# Nanobody mutations at the surface of an Alteromonadales putative phosphatase

Target, a putative phosphatase from Alteromonadales: MNIHPFETLALSNGAKLLFTPCPGTKAVNLEQSILQLKQQGVSMLLTLMFDKEMLENNAIKLPLLCHKYKIQWLQLPIIDDEAPQEAFHQEWQKKKDRILNEIKNKGVVAVHCKGGTGRTGTVISLLLLQLGWSADKIKQEVQLIKPKALRIQKQINYLNSQLKNSADKF

Starting nanobody, numbered sequentially along its chain: QVQLQESGGGLVQPGGSLRLSCAASGSIDDILLTGWYRQAPGKQRELVAAIYSSGYTYYADSVKGRFTISRDNAKNTVYLQMNSLKPEDTAVYYCTALDEDTQKLYWGQGTQVTVSS

Predicted complex (target, then binder):
């Protein structure tokens, strides 16, 4: 059976954060990818792609497919290989509490960009910062799961700018 | 809550044209997309066209090049221009809107389009 790939970071409260590439761009089509994520217990999918990038990857129907399978779909777009910028921050301000509450209620939150590594690793790291993790712990755990995550300097600089303690660095 | 009101359906000969309208009202600030589904007798509903808040559009293969979706933001109205209509386009057409905040897909009441000689 062909499987839409994902990697799991399990949290101590029973919640899970999934790294995954863009649904429909791997072994199975878009709808099958969403069905398989639902079967893994995913209740929320964060899309880190602009609508143009979604269209280019035949994923523009994601919001409707997520609705069909009762997955909350939230878009927080980031330009590929860049740090989060104004478009991301506007959505983050509106959606941050909903995302964090899903995690605190033991939800399974999948996060994707095109490849599921750079932008995805950055946003999962940001979520872990909000949950009180240190930068050292985040880097260790995220890179254990996705060795190529947290390698783009602009994304590292962004995460460091989000720290409350300057001695705690990515 | 989002209310959707369709208009513009009717009976038309093959090759003819119709323009459907969908006026949205209520709590519309968080609409991600507005679209048109259709349902022919004995068939499942299918997505025909959608227009996203970003302005990007989607069309089903069966209507590409014949149907055009557009939006008038001042009137909160989405249009489906249907040209070169075929008997296979006969269906009830439903306006839909997906609201990001509520995570609900809202539906209009539907308007009948019949393409027949």
């Amino acid at each position: 059976m062909n499987i839409h790939p994902f990697e799991t970071l399990a949290l101590s409260n029973g919640a899970k954060l999934l790294f995954t590439p863009c649904p429909g761009t791997k072994a199975v089509n878009l709808e099958q990818s969403i069905l398989q994520l639902k079967q893994q217990g995913v209740s929320m999918l964060l899309t880190l792609m602009f609508d143009k990038e979604m269209l280019e990857n035949n994923a523009i129907k994601l919001p409707l497919l997520c609705h069909k399978y009762k997955i909350q779909w939230l878009q927080l777009p980031i330009i590929d290989d860049e740090a989060p910028q104004e478009a991301f921050h506007q959505e983050w301000q509106k959606k941050k509490d909903r995302i964090l509450n899903e995690i605190k209620n033991k939800g399974v939150v999948a996060v994707h960009c095109k490849g599921g590594t750079g932008r995805t690793g950055t946003v999962i790291s940001l979520l872990l910062l909000q949950l009180g993790w240190s930068a050292d712990k985040i880097k260790q755990e995220v890179q254990l799961i996705k060795p190529k995550a947290l390698r783009i300097q602009k994304q590292i600089n962004y995460l460091n700018s989000q720290l409350k303690n300057s001695a705690d660095k990515f | 809550q989002v209310q959707l009101q369709e208009s513009g359906g009717g009976l038309v000969q093959p090759g003819g044209s119709l323009r459907l309208s969908c006026a949205a009202s209520g709590s519309i600030d968080d609409i991600l997309l507005t679209g048109w589904y259709r349902q022919a007798p004995g068939k499942q509903r299918e997505l025909v066209a959608a227009i996203y808040s970003s302005g990007y559009t989607y069309y089903a293969d069966s209507v590409k090049g014949r149907f055009t979706i557009s939006r008038d933001n001042a009137k909160n109205t989405v249009y489906l221009q249907m040209n070169s209509l075929k008997p296979e386009d006969t269906a009830v057409y439903y306006c839909t809107a997906l609201d990001e905040d509520t995570q609900k897909l809202y539906w209009g009441q539907g308007t009948q389009v019949t393409v027949s000689s």

However plausible they look, all structures and binding effects here are computed rather than measured.

## Contacts across the three CDRs

Round 1 mutates the starting nanobody, which is the first template, with L32P, Y58D and D101T. L32 packs against target W73, Y58 lies on target I60 and K61, and D101 holds target R98 through a salt bridge and a backbone hydrogen bond. Variant and template are predicted to bind about equally, so the template stays. P32 also reaches target P63, D58 pairs with target K61, and T101 keeps only the backbone bond. Binder Y52 and S54 lose their hydrogen bonds, so gains and losses may cancel.

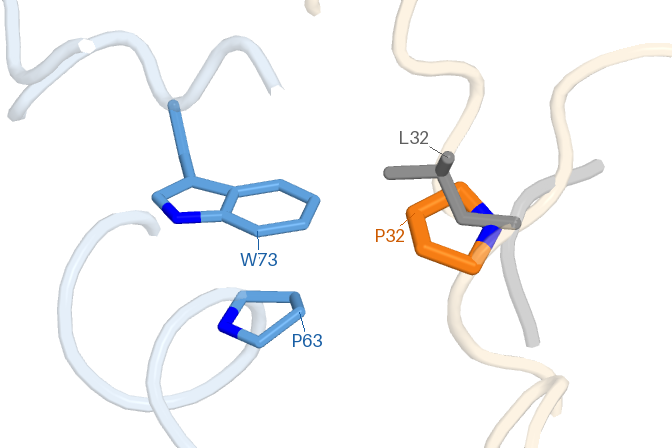
L32P beside target P63 and W73, with the old side chain in gray, the new one in orange and target residues in blue. Here and below, any dashes link polar atoms that lie close in one sampled model; the text counts only contacts that most of the models share.

Round 2 introduces L33I, T57S and K104I. L33 rests on target P63 and L64, while T57 and K104 only graze target L55 and H67, respectively. These mutations are expected to weaken the complex and are dropped. All three positions keep their contacts. Binder E100 loses a backbone hydrogen bond to target R98, but the contacts offer no firm explanation.

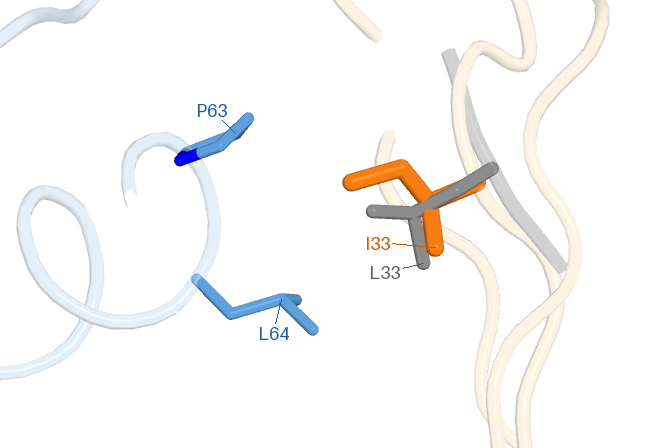
L33I with target P63 and L64.

Round 3 combines T57L, Q103E and L105Y. T57 skims target L55, and L105 packs against target H67. Q103 lies on target Q72 and hydrogen-bonds to target H67 and the W73 backbone. Following these mutations, the nanobody is predicted to bind far less tightly, and they are discarded. No reliable pose emerges. Added charge at 103 or bulk at 105 could disturb CDR3, though neither is tested alone.

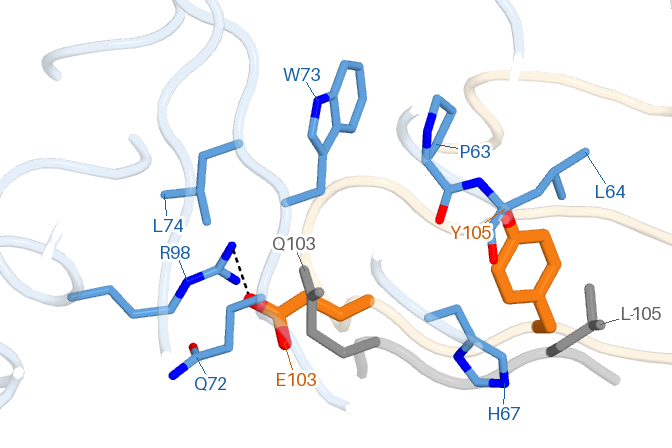
Q103E and L105Y near target L64, H67, Q72 and W73.

Round 4 applies Q103Y and L105I to the same CDR3 residues, which face target H67, Q72 and W73. Against the template, the variant is predicted to bind much more weakly and is set aside. Its placement is uncertain. Tyrosine lacks glutamine's amide and isoleucine branches closer to the backbone than leucine, so either could spoil a close fit.

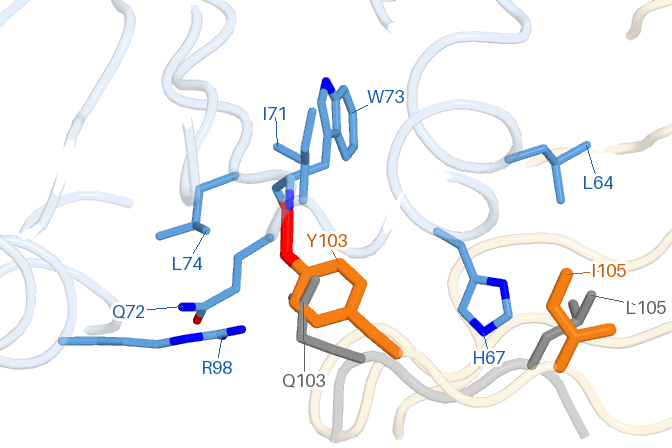
Q103Y and L105I near target L64, H67, Q72 and W73.

Round 5 makes the single mutation I28T, at a CDR1 residue with no persistent target contact. It is expected to strengthen the complex, and the variant becomes the template. T28 makes no steady contact either, and binder E100 loses its backbone bond to target R98, so the contacts do not explain the gain. A smaller, polar side chain may suit the loop itself.

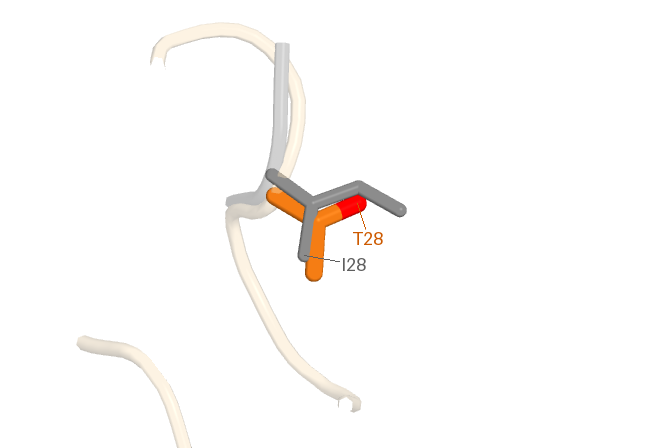
I28T, with no target residue close enough to be drawn.

Round 6 brings together L32Y, Y58Q and L105S. In the new template, L32 touches target P63 and W73, Y58 covers target I60 and K61, and L105 both packs on target H67 and forms a backbone hydrogen bond with it. With these mutations, predicted binding falls sharply, and the template stands. The variant has no dependable pose. Three packing residues become more polar at once, which may cost too much hydrophobic contact.

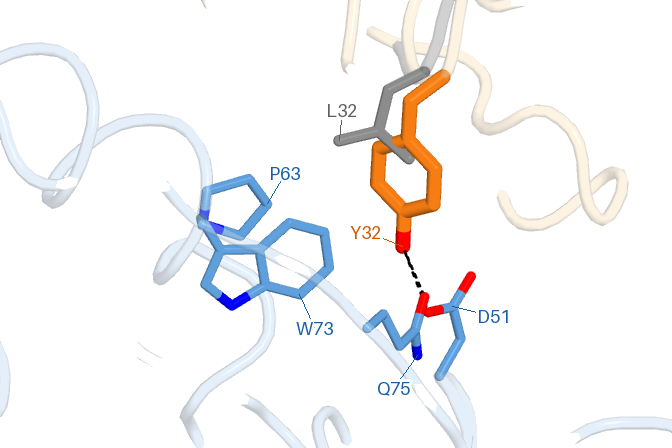
L32Y with target D51, P63, W73 and Q75.

Round 7 pairs Y58H, at the residue against target I60 and K61, with L105I, at the residue against target H67. The variant is computed to bind far more weakly than the template and is rejected. It cannot be placed with confidence. Rounds 4 and 7 share L105I, suggesting that leucine's shape matters, although a second mutation accompanies it each time.

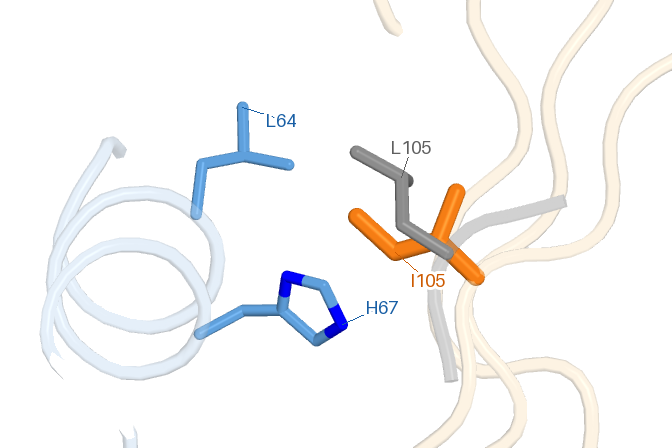
L105I with target L64 and H67.

## CDR2 and the target surface from D51 to P63

Round 8 tests Y56K, Y58G and D101F. Y56 spans target D51, K52 and L55, Y58 rests on target I60 and K61, and D101 pairs with target R98. The set is expected to weaken the complex greatly and is not kept. No credible pose results. Plausible causes include the missing side chain at 58, a lysine close to target K52 and a large nonpolar ring next to target R98.

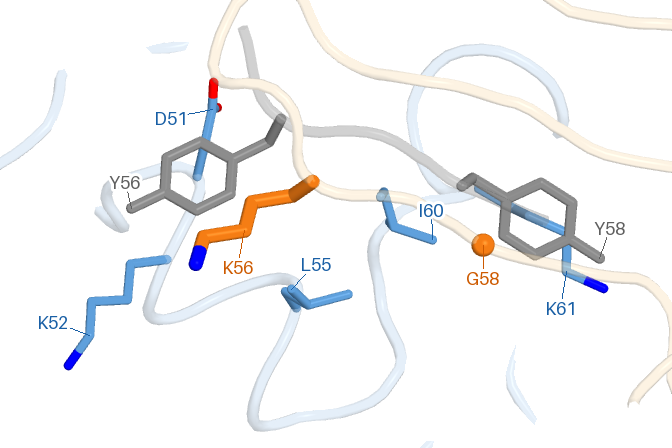
Y56K and Y58G near target D51, K52, L55, I60 and K61.

Round 9 exchanges three CDR2 rings through Y52F, Y56H and Y58W. Y52 packs on target I60 and P63 and hydrogen-bonds to the I60 backbone. Y56 touches target D51, K52 and L55, and Y58 touches target I60 and K61. After these exchanges, the nanobody is predicted to bind much less tightly, leaving the template in place. F52 and W58 retain their packing partners, but F52 has no hydroxyl for the hydrogen bond, and H56 reaches only target D51. The lost bond may contribute, though round 1 absorbs the same loss.

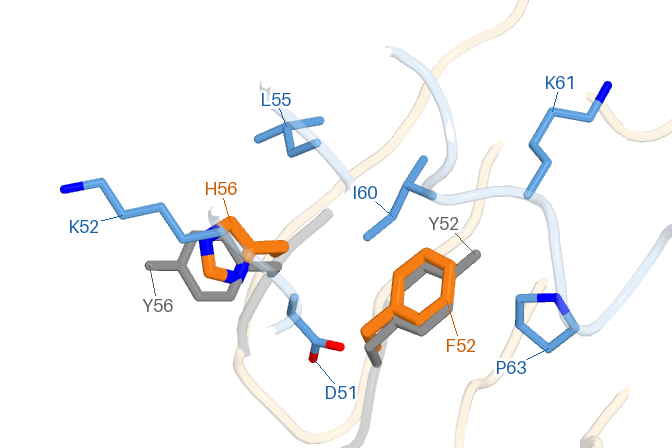
Y52F and Y56H with target D51, K52, L55, I60, K61 and P63.

## CDR3 at target W73 and R98, with neighbouring CDR1 and CDR2 sites

Round 10 introduces Q103V and K104S. Q103 packs on target Q72 and hydrogen-bonds to the target W73 backbone, while K104 merely brushes target H67. Compared with the template, the variant is predicted to bind more weakly and is dropped. V103 makes only a backbone bond to target H67, and S104 has no steady contact. Binder T102 takes over the bond to target W73, while binder E100 and D101 lose their salt bridges. The loop appears to rearrange, perhaps because valine cannot supply glutamine's polar contact.

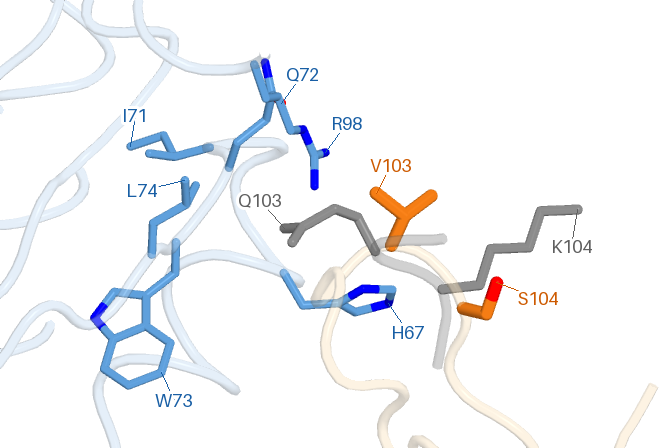
Q103V and K104S near target H67, Q72, W73 and R98.

Round 11 tests D101E alone, lengthening the residue that forms a salt bridge and a backbone hydrogen bond with target R98. The mutation is expected to leave the complex about as stable, and D101 stays. E101 keeps the backbone bond without the salt bridge, suggesting that this charge pair adds little.

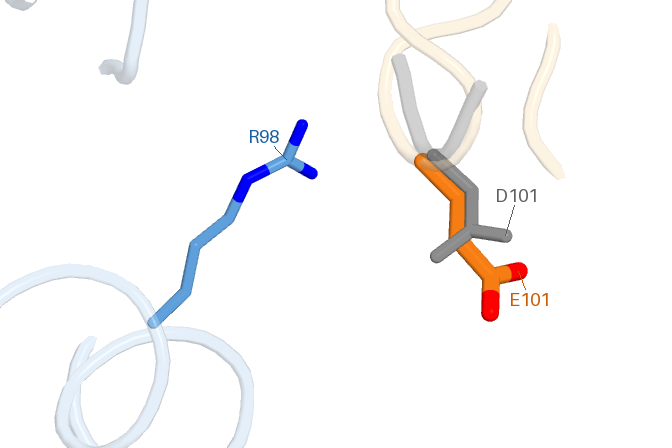
D101E with target R98.

Round 12 combines S54H, D101E and Q103E. S54 touches and hydrogen-bonds to target D51, D101 engages target R98, and Q103 meets target Q72 and W73. With all three, the nanobody is predicted to bind far less tightly, and none is retained. The pose is unresolved. Since D101E alone is neutral, the other two are likelier causes: histidine may crowd target D51, and glutamate cannot donate a side-chain hydrogen bond as glutamine can.

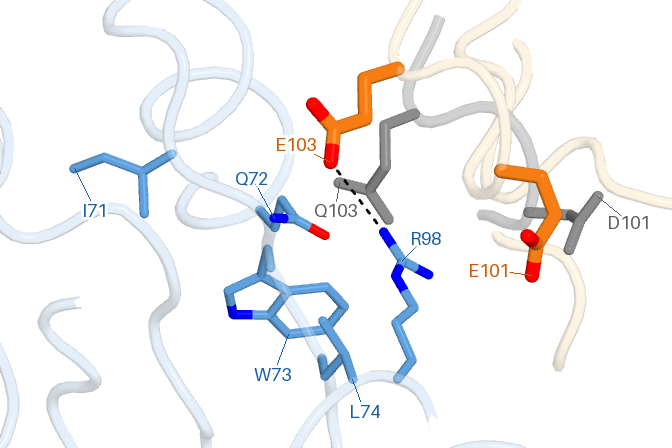
Q103E and D101E near target Q72, W73, L74 and R98.

Round 13 makes Y56F and L98Y. Y56 lies across target D51, K52 and L55, and binder L98 sits against target P63 and H67. The variant's predicted binding is far weaker than the template's, so it is discarded. Both new residues keep the same partners, leaving the drop unexplained by contacts. Tyrosine may be too bulky at 98, but the lost hydroxyl at 56 cannot be excluded.

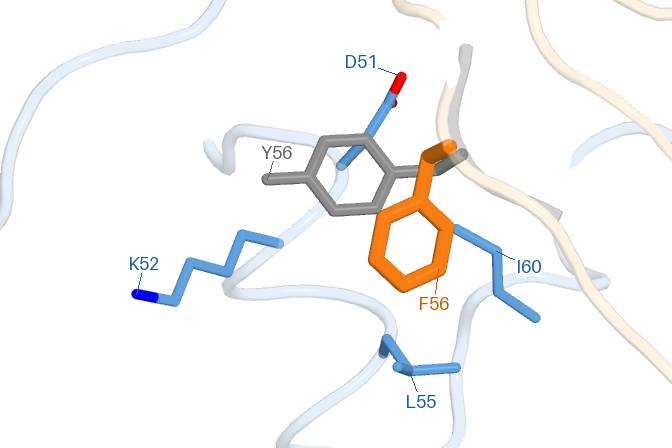
Y56F with target D51, K52, L55 and I60.

Round 14 pairs T34I with Y56T. T34, in CDR1, has no lasting target contact, whereas Y56 touches target D51, K52 and L55. Together they are expected to strengthen the complex, and both enter the template. I34 remains clear of the target, and T56 touches only target D51, so added contact does not account for the result. Isoleucine may support the nanobody's fold, or a smaller residue at 56 may let CDR2 settle better.

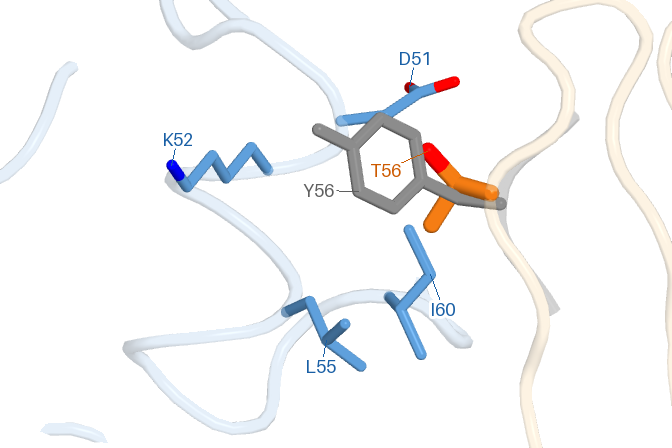
Y56T with target D51, K52, L55 and I60.

Round 15 makes only Q103N, shortening the side chain that lies on target Q72 and bonds to the target W73 backbone. Following this mutation, the nanobody is predicted to bind much less tightly, and Q103 is retained. N103 loses both contacts and instead makes a backbone bond to target H67, while binder L105 loses its own bond to that residue. The amide is unchanged, so glutamine's extra reach is probably what counts.

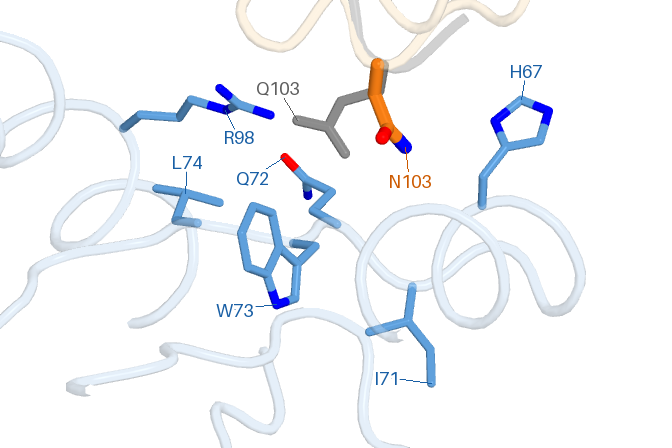
Q103N near target H67, Q72, W73 and L74.

## Target E91 and K95 and the patch around I60

Round 16 reverses a charge with E100R. Binder E100 forms a salt bridge with target K95 but also sits near the like charge of target E91. Variant and template are computed to bind about equally, and the template is unchanged. R100 hydrogen-bonds to target Q75, while binder D101 trades its salt bridge with target R98 for one with K95, close to E91. This substitution of one acid for another at target K95 may explain the tolerance.

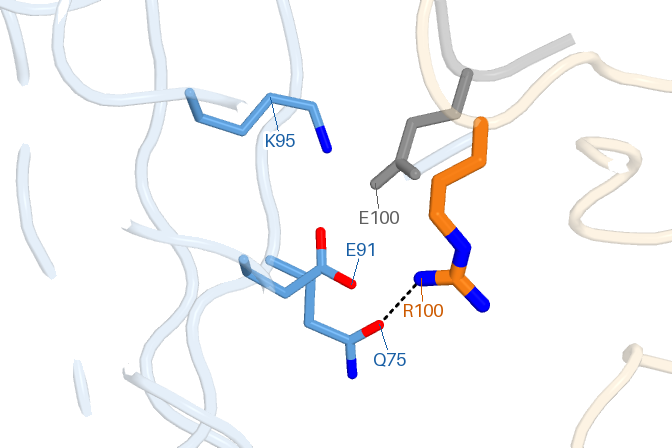
E100R with target Q75, E91 and K95.

Round 17 applies Y52D and L105T. Y52 packs on target I60 and P63 and bonds to the I60 backbone, while L105 packs against and bonds to target H67. The pair is expected to weaken the complex severely and is not adopted. No trustworthy pose is found. Both mutations replace substantial packing side chains with short polar ones, which probably undermines two separate parts of the interface.

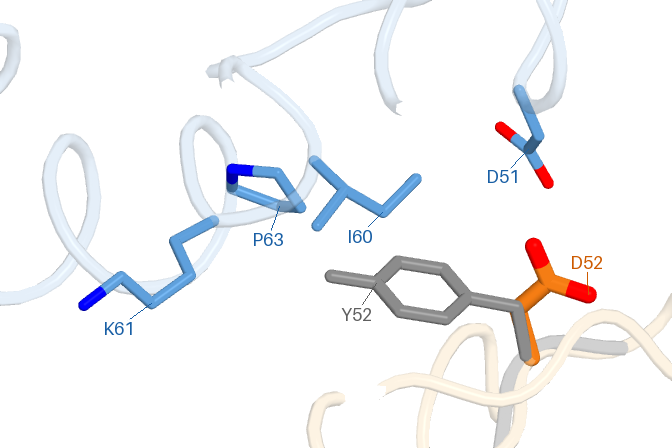
Y52D near target D51, I60, K61 and P63, with the variant laid onto the earlier design's pose.

Round 18 combines D30N, T56V and E100D. D30, in CDR1, has no steady target contact, T56 touches target D51, and E100 pairs with target K95 near target E91. With these mutations, the nanobody is predicted to bind more tightly, and all three are carried forward. N30 makes no steady contact. V56 adds packing on target L55 and I60, as suits a methyl group replacing a hydroxyl. D100 keeps the salt bridge, remains near target E91 and adds a backbone bond to target R98. Either gain could contribute, and neither is isolated.

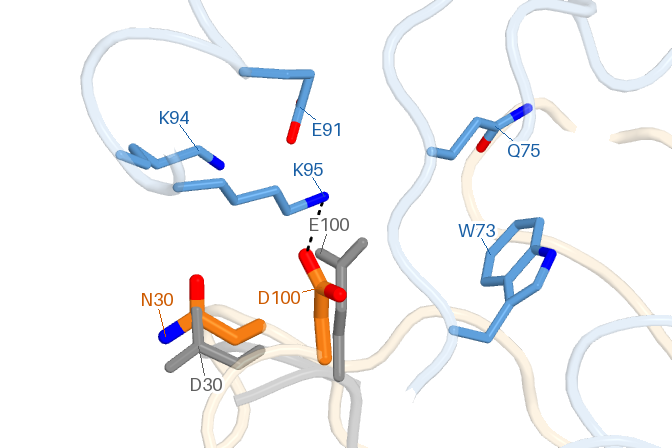
E100D and D30N near target W73, Q75, E91, K94 and K95.

## What the predictions favor

The best design comes from round 18 and carries I28T, D30N, T34I, Y56V and E100D. It is predicted to bind far more tightly than the starting nanobody, with a confidently modelled interface.

Its sequence: QVQLQESGGGLVQPGGSLRLSCAASGSTDNILLIGWYRQAPGKQRELVAAIYSSGVTYYADSVKGRFTISRDNAKNTVYLQMNSLKPEDTAVYYCTALDDDTQKLYWGQGTQVTVSS

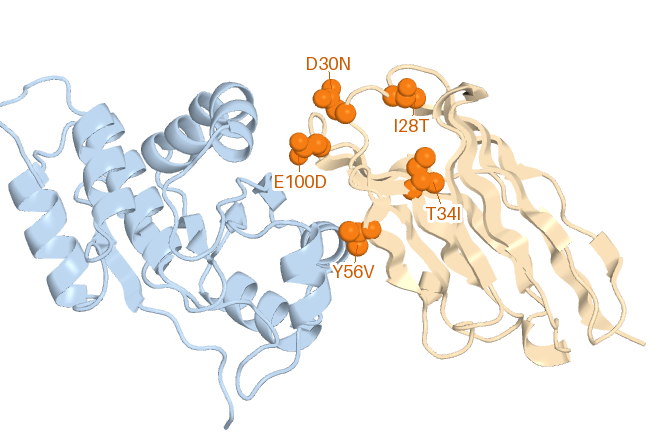
The whole final complex, with the target in pale blue, the binder in pale orange and side chains that differ from the start as orange spheres.

The predictions favor hydrophobic packing over target I60, P63, L64 and H67, supplied by binder L33, framework L47, Y52, L98 and L105, with binder L32 on target W73. In CDR2, they favor tyrosine at 52 for packing and its bond to the target I60 backbone, serine at 54 for target D51, and a compact nonpolar residue at 56 against target L55 and I60. Binder Y58 covers target I60 and K61, although aspartate is tolerated there in one combination.

The clearest preference is for glutamine at binder position 103, long enough to reach the target W73 backbone. Charges at 100 and 101 are more flexible: an acid stays paired with target K95 in the best design, but the salt bridge to target R98 appears dispensable. The CDR1 mutations at 28, 30 and 34 are kept without steady target contact, and only I28T shows a predicted benefit on its own.

The predictions argue against shortening Q103. Every variant replacing binder L105 loses a reliable pose, and those altering binder Y52, S54 or L98 also fare poorly, but these warnings rest on combined mutations.